# Designing a minibinder against a pyridoxamine 5'-phosphate oxidase domain

The target is a pyridoxamine 5'-phosphate oxidase N-terminal domain-containing protein from Chloroflexota.

Target sequence: MQLDKIEEIVALNNSAVFTTFRRNGAVQMSIVTVGVLNNGVAFTISPGSAKLSNLRRNPRCSLMVSQSDWRDYAVLEGNAQILSPDTTSIEELRLTLREVYRAGSGKEHPDWEEFDQAVKEDRRSAIIVVPEHIYYGNAG

Starting binder, 78 residues: MLSFEEALRRLKRSIRLFPGPKPMSEEEMEEILRKAFEAYERGERLSDEDLDKLEALVDSPYGGFVPLEVLEFARKNR

Predicted complex (target, then binder):
Amino acid sequence: MQLDKIEEIVALNNSAVFTTFRRNGAVQMSIVTVGVLNNGVAFTISPGSAKLSNLRRNPRCSLMVSQSDWRDYAVLEGNAQILSPDTTSIEELRLTLREVYRAGSGKEHPDWEEFDQAVKEDRRSAIIVVPEHIYYGNAG
Amino acid sequence: MLSFEEALRRLKRSIRLFPGPKPMSEEEMEEILRKAFEAYERGERLSDEDLDKLEALVDSPYGGFVPLEVLEFARKNR
Repeated sequence: MQLDKIEEIVALNNSAVFTTFRRNGAVQMSIVTVGVLNNGVAFTISPGSAKLSNLRRNPRCSLMVSQSDWRDYAVLEGNAQILSPDTTSIEELRLTLREVYRAGSGKEHPDWEEFDQAVKEDRRSAIIVVPEHIYYGNAG
Repeated sequence: MLSFEEALRRLKRSIRLFPGPKPMSEEEMEEILRKAFEAYERGERLSDEDLDKLEALVDSPYGGFVPLEVLEFARKNR
């Protein structure tokens, strides 16, 4: 799956609409900060979020990235890979969470030691949305 | 369960360390966190408006610091 156009959009606006499915089948939406990583689009989440609970039950999800004026956009449909403290070694998760930050911001964090301590204490997870289908739209 | 002071500290740290879209101002996020803890401690109902704000916080990147007990109490008394 080619992610070049996604990466171009994300470089201009790394906020994305992320959707998961509630137990009753309704869509749950939230805004996440994303970066292109490996073969997907990644972000981090805290353990108490509704989206993490939904993904553990059903990894099916969608993600819309768009320019800030909403003119050009892409929608990724696929499944989430979840890297959590429960399932991923401490060292692998630490490195992955740093890579998600780099992918989303395009920068090194000014204090990686503080970053690592916070993500560990807060038990943050990494989510990588692996697309099965991508489609594009524009308002023009 | 996290205390209010510790939850607030982690919320502020998260906003600083993980910049991203906020569902409301930082001051509003801090205030709804405080109201949710106070309601839990006092056994009181949040207003419908405040419950909506709490749900928005919980669904945001910054919502992981609301203890489950506080959140479930707020939802039960809606």

The target site includes a helical face running from Glu114 to Asp122, the loop residues His109 and Arg124, strand residues such as Gln28 and Ile31, and the stretch from Ser46 to Lys51. All structures and effects described here come from computation, not experiment.

Each design adds one mutation to the best binder so far, called the parent sequence.

## Design 1: binder position 17

With glutamate in place of Leu17, the binder is predicted to underperform the parent sequence by a wide margin. Leu17, in the first helix, rests against target Glu114, whereas the variant cannot be placed reliably. Repulsion between neighboring carboxylates is a likely cause.

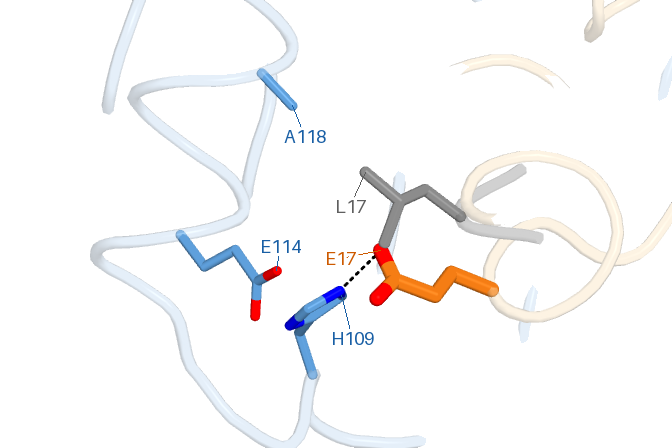
Glutamate (orange) in place of Leu17 (gray), with target His109, Glu114 and Ala118 (blue). Throughout, dashed lines are the polar contacts of just the one model drawn; the description keeps to bonds found in a majority of the models.

## Design 2: binder position 59

Here the binder carries asparagine in place of Asp59, and is predicted to match the parent sequence in binding. Asp59, in the third helix, has a backbone hydrogen bond with target Lys51. Asparagine instead bonds to target Gln28 and, backbone to backbone, to Ile31. The exchange seems even, perhaps because the aspartate has no salt bridge to lose in this model.

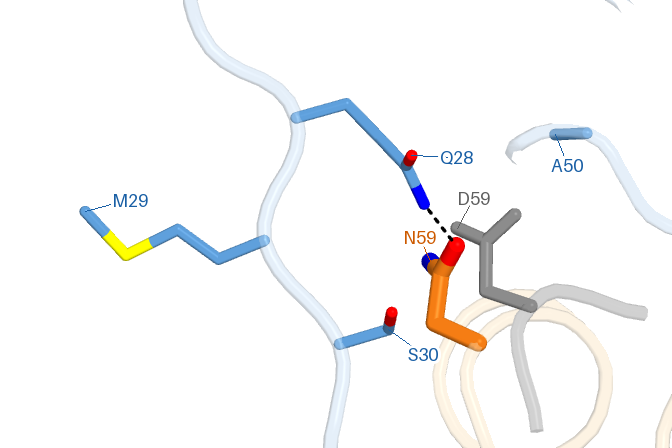
Asparagine in place of Asp59, with target Gln28, Met29, Ser30 and Ala50.

## Design 3: binder position 26

Aspartate in place of Glu26 versus the parent sequence: a predicted tie. Neither side chain makes lasting contact with the target from this second-helix position, and the charge is unchanged.

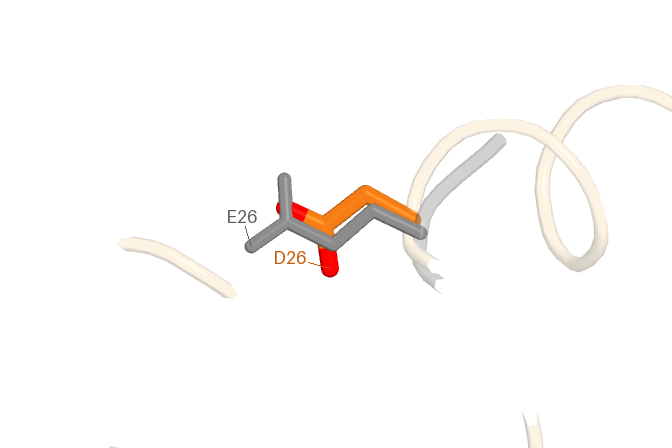
Aspartate in place of Glu26, with no target residue near enough to draw.

## Design 4: binder position 13

With leucine in place of Arg13, the binder is expected to underperform the parent sequence. Arg13 reaches from the first helix across target Ala118 and forms salt bridges with Glu121 and Asp122. The variant has no dependable modelled position, plausibly because leucine cannot pair with these acids.

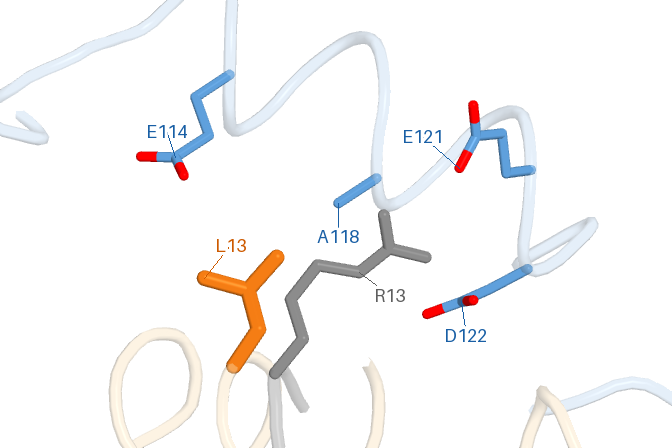
Leucine in place of Arg13, with target Glu114, Ala118, Glu121 and Asp122.

## Design 5: binder position 17

This binder carries valine in place of Leu17 and outperforms the parent sequence in predicted binding. Valine keeps the contact with target Glu114, adds Phe115, and makes a backbone hydrogen bond with His109.

The smaller side chain may let the binder settle closer. Binder Phe18 now meets target Ala118, binder Pro19 meets target Tyr101, and binder Asp59 gains a salt bridge with target Lys51. Around target Glu121, an unfavorable approach by binder Glu6 disappears, as does a salt bridge from binder Arg9. Val17 is carried forward.

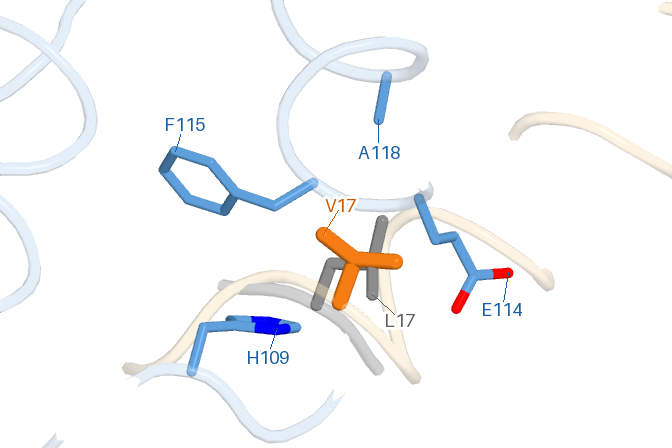
Valine in place of Leu17, with target His109, Glu114, Phe115 and Ala118.

## Design 6: binder position 59

Glutamate in place of Asp59 versus the parent sequence: predicted advantage to the variant. Both acids form the salt bridge with target Lys51 and hydrogen bonds involving the backbone at Ala50 and Lys51. Glutamate gives up a hydrogen bond to target Gln28 in this model but lies against Ser49 and Ala50. Its extra methylene apparently adds packing while preserving the charge pair. Glu59 is carried forward.

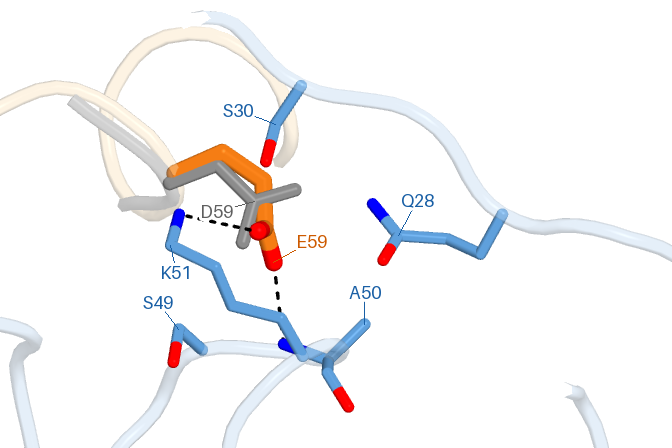
Glutamate in place of Asp59, with target Gln28, Ser30, Ser49, Ala50 and Lys51.

## Design 7: binder position 59

With lysine in place of Glu59, predicted binding falls far below that of the parent sequence. The glutamate pairs with target Lys51, while the variant finds no convincing placement. Reversing the charge presumably turns attraction into repulsion.

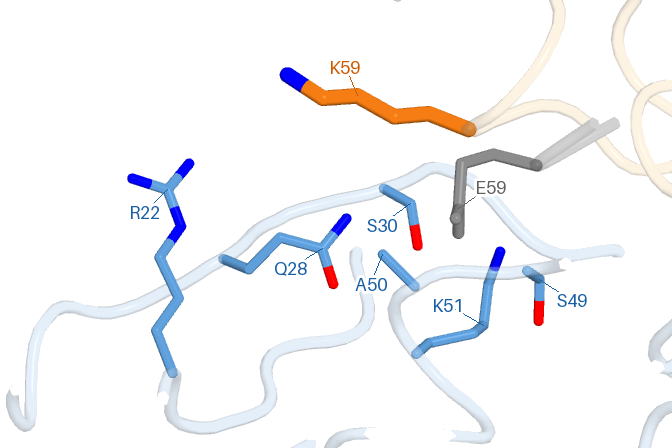
Lysine in place of Glu59, with target Arg22, Gln28, Ser30, Ser49, Ala50 and Lys51.

## Design 8: binder position 64

Here the binder carries histidine in place of Gly64, and is predicted to bind far less well than the parent sequence. The loop glycine only grazes target Ser46, Pro47 and Asp122. Histidine presses against target Ile45, Ser46, Asp122 and Arg124, with hydrogen bonds to Arg124 and the Ile45 and Ser46 backbone.

These added contacts do not explain the loss. The loop may need glycine's small size or backbone freedom. Elsewhere, binder Arg13 gains a salt bridge with target Asp122 but leaves Glu114, suggesting a shifted fit.

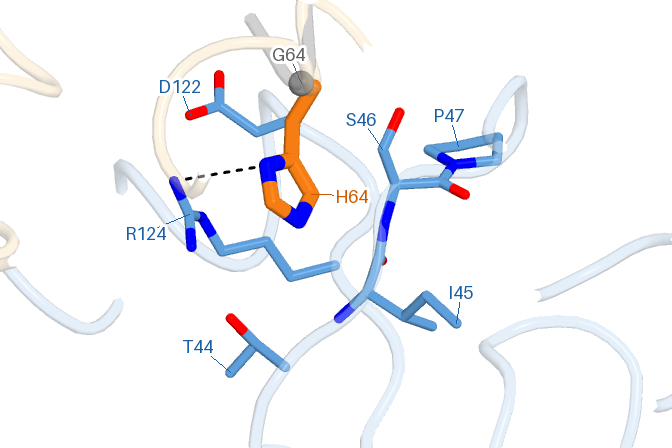
Histidine in place of Gly64, with target Ile45, Ser46, Asp122 and Arg124 among the residues drawn.

## Design 9: binder position 17

Isoleucine in place of Val17 versus the parent sequence: predicted advantage to the parent. The backbone hydrogen bond with target His109 and the Glu114 contact survive, but the side chain now leans on His109 rather than Phe115. Like leucine, isoleucine may be a little too large here.

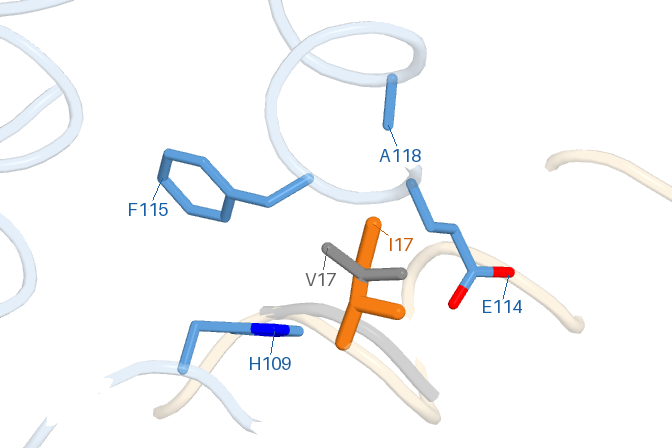
Isoleucine in place of Val17, with target His109, Glu114, Phe115 and Ala118.

## Design 10: binder position 61

With glutamine in place of Pro61, the binder is predicted to underperform the parent sequence. This loop position keeps its backbone hydrogen bond with target Arg124, and glutamine adds a side-chain bond. However, binder Arg13, Pro19 and Val58 lose contact with target Glu114, Tyr101 and Ser49, respectively. Proline's rigidity may help hold the wider interface in register.

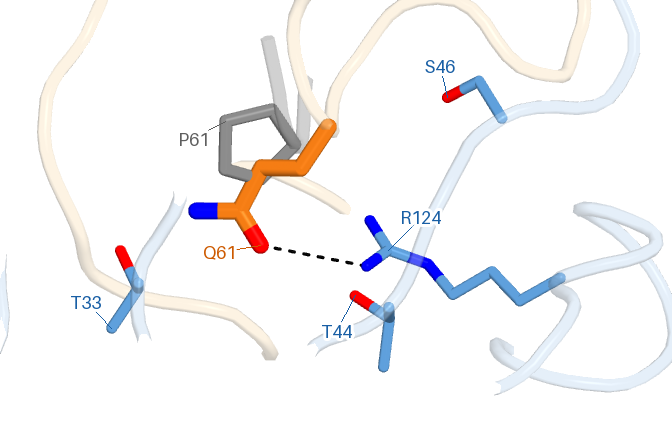
Glutamine in place of Pro61, with target Thr33, Thr44, Ser46 and Arg124.

## Design 11: binder position 13

This binder carries glutamine in place of Arg13 and falls far short of the parent sequence in predicted binding. Arginine lies along target Glu114 and Ala118 and forms a salt bridge with Glu121, while glutamine only brushes them. Together with leucine, this suggests that the position needs reach and positive charge.

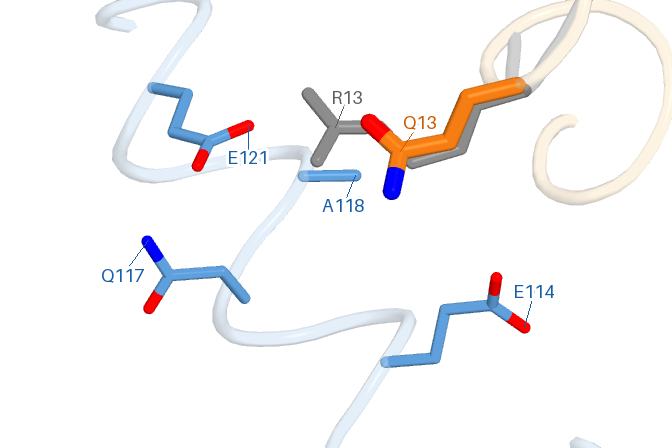
Glutamine in place of Arg13, with target Glu114, Gln117, Ala118 and Glu121.

## Design 12: binder position 64

Arginine in place of Gly64 versus the parent sequence: a large predicted advantage to the parent. Glycine sits lightly beside target Ser46, Pro47 and Asp122, but with arginine the binder's placement becomes uncertain. As with histidine, the loop seems unable to accommodate a bulky side chain.

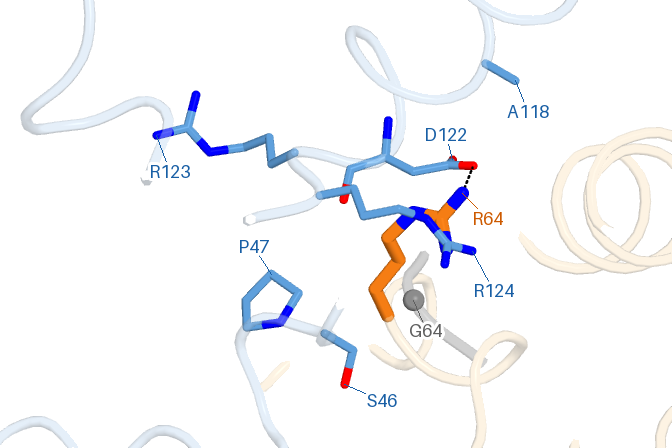
Arginine in place of Gly64, with target Ser46, Pro47, Asp122 and Arg124 among the residues drawn.

## Design 13: binder position 18

With leucine in place of Phe18, the binder is expected to underperform the parent sequence. From the loop after the first helix, the ring nestles among target Phe115, Ala118, Val119 and Arg124. Leucine retains only Phe115, so it probably underfills this largely hydrophobic patch.

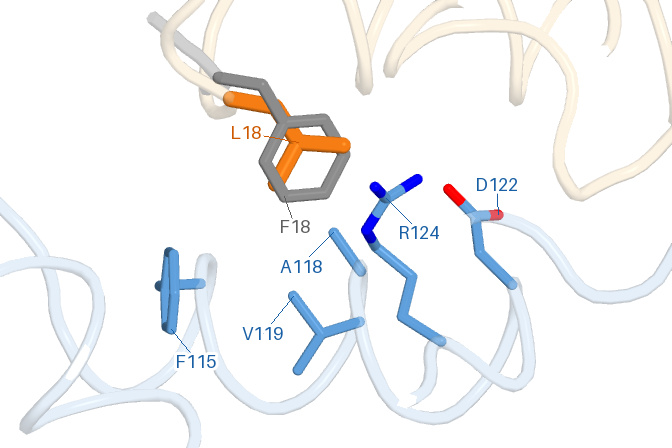
Leucine in place of Phe18, with target Phe115, Ala118, Val119, Asp122 and Arg124.

## Design 14: binder position 59

Here the binder carries glutamine in place of Glu59, and its predicted binding is far weaker than that of the parent sequence. Despite its similar shape, glutamine loses the salt bridge with target Lys51, the hydrogen bonds and the close fit against Ser49 and Ala50. Charge thus appears essential in this parent. The tolerated asparagine of design 2 replaced an aspartate that had not yet formed the bridge.

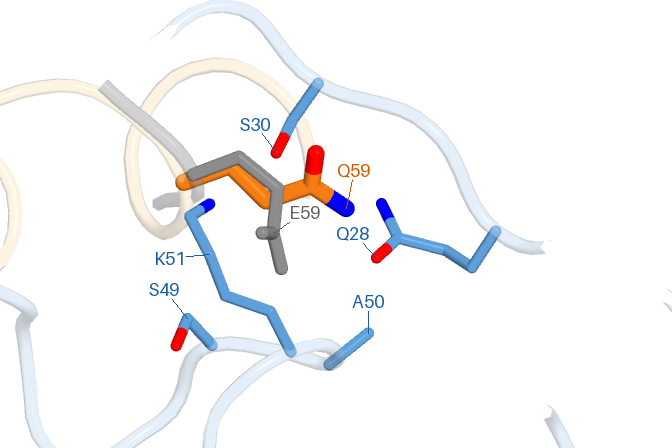
Glutamine in place of Glu59, with target Gln28, Ser30, Ser49, Ala50 and Lys51.

## Design 15: binder position 18

Glutamine in place of Phe18 versus the parent sequence: the parent is predicted to be far ahead. Glutamine merely skims the patch around target Phe115, Val119 and Arg124 that the ring fills. A polar amide probably suits this surface even less than leucine does.

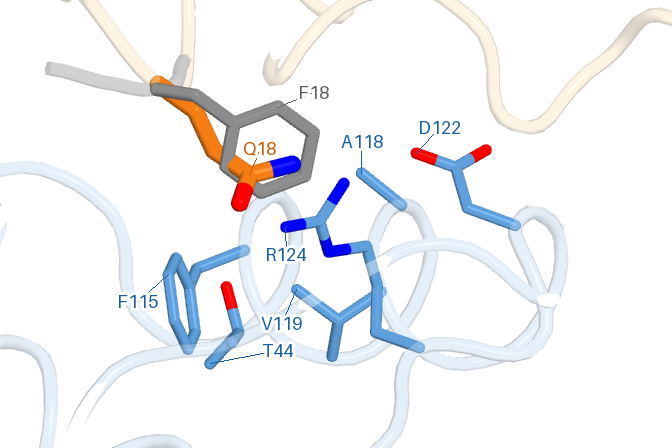
Glutamine in place of Phe18, with target Phe115, Ala118, Val119 and Arg124 among the residues drawn.

## Design 16: binder position 10

With lysine in place of Arg10, the binder is predicted to match the parent sequence. Lysine loses arginine's packing against target Glu121 but keeps the salt bridge, so positive charge seems sufficient at this first-helix position. The parent keeps Arg10.

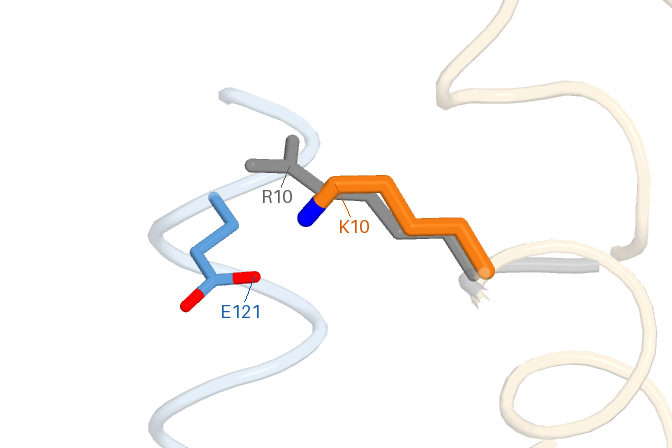
Lysine in place of Arg10, with target Glu121.

## Design 17: binder position 20

This binder carries serine in place of Gly20 and greatly underperforms the parent sequence in predicted binding. Both residues only graze target Thr33, so local contacts offer no explanation. Binder Pro21 loses target Ile31 and binder Arg13 loses target Glu114, hinting that the loop needs a shape that glycine allows.

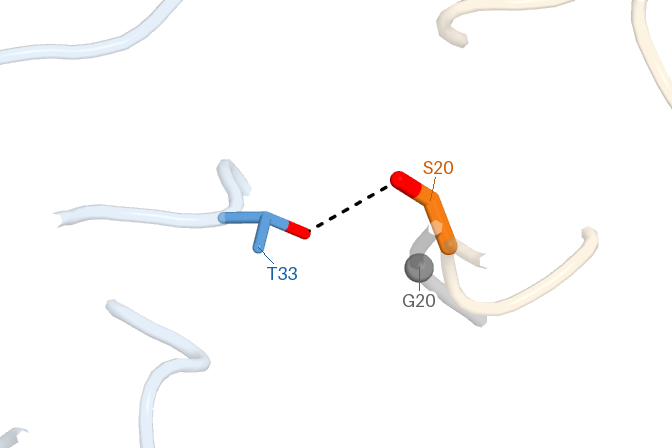
Serine in place of Gly20, with target Thr33.

## Design 18: binder position 21

Isoleucine in place of Pro21 versus the parent sequence: predicted advantage to the variant. Proline rests on target Ile31, whereas isoleucine makes only glancing contact with Ser15 and Ile31. The contacts do not account for the gain, though removing proline might relax the loop. Ile21 is carried forward.

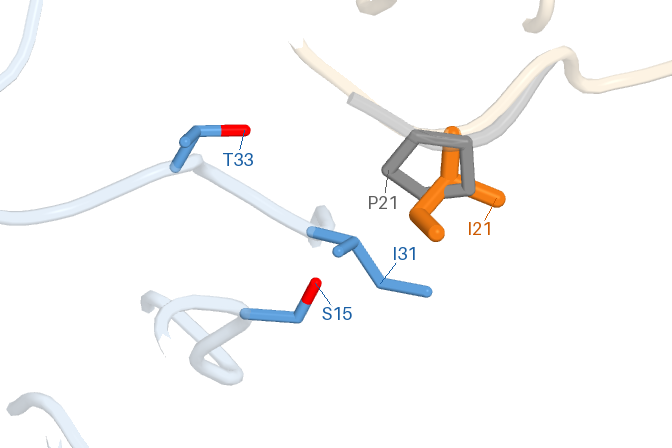
Isoleucine in place of Pro21, with target Ser15, Ile31 and Thr33.

## Design 19: binder position 18

With valine in place of Phe18, the binder is predicted to underperform the parent sequence. Valine loses the ring's contact with target Phe115 and Ala118 and scarcely reaches Val119 and Arg124. Binder Val17 picks up target Ala118, but that apparently cannot replace the aromatic ring.

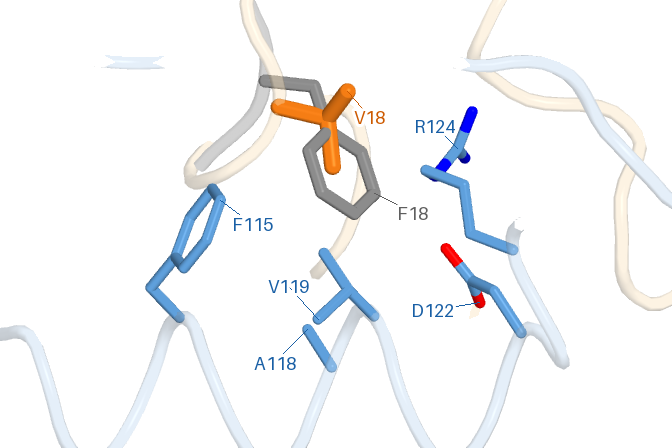
Valine in place of Phe18, with target Phe115, Ala118, Val119, Asp122 and Arg124.

## What the target wants from a binder

The best binder is design 18, which combines Val17, Ile21 and Glu59 and is predicted to bind far better than the starting sequence, with a confidently modelled interface.

Final sequence: MLSFEEALRRLKRSIRVFPGIKPMSEEEMEEILRKAFEAYERGERLSDEDLDKLEALVESPYGGFVPLEVLEFARKNR

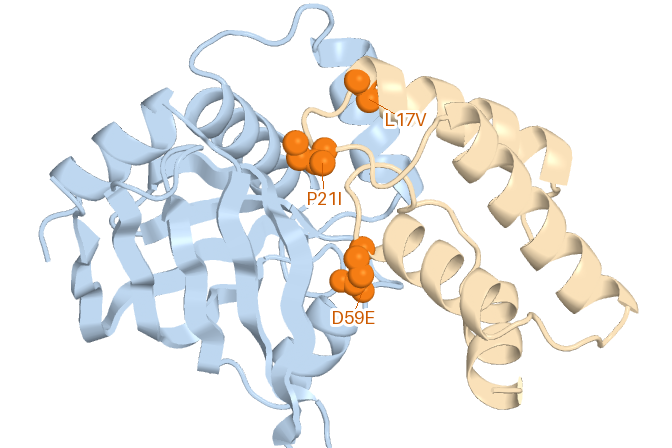
The final complex, with the target pale blue, the binder pale orange and side chains that differ from the start as orange spheres.

Along the target's acidic helix, the predictions favor positive binder residues: Arg13 and either arginine or lysine at position 10 facing Glu121, with the untested Arg16 pairing with Glu114. Beside these, they favor a compact valine at binder position 17 and a phenylalanine ring at 18 to cover target Phe115, Ala118, Val119 and Arg124. At binder position 59 they favor glutamate, which pairs with target Lys51, lies along Ser49 and Ala50, and bonds to Gln28 in the final model.

In the binder's loops, the predictions favor keeping Gly20, Pro61 and Gly64, and prefer isoleucine to proline at 21 for reasons that remain unclear. They argue against an acid at 17, neutral residues at 13, smaller or polar residues at 18, removing or reversing the charge of Glu59, and bulk at 64, even when that bulk adds contacts.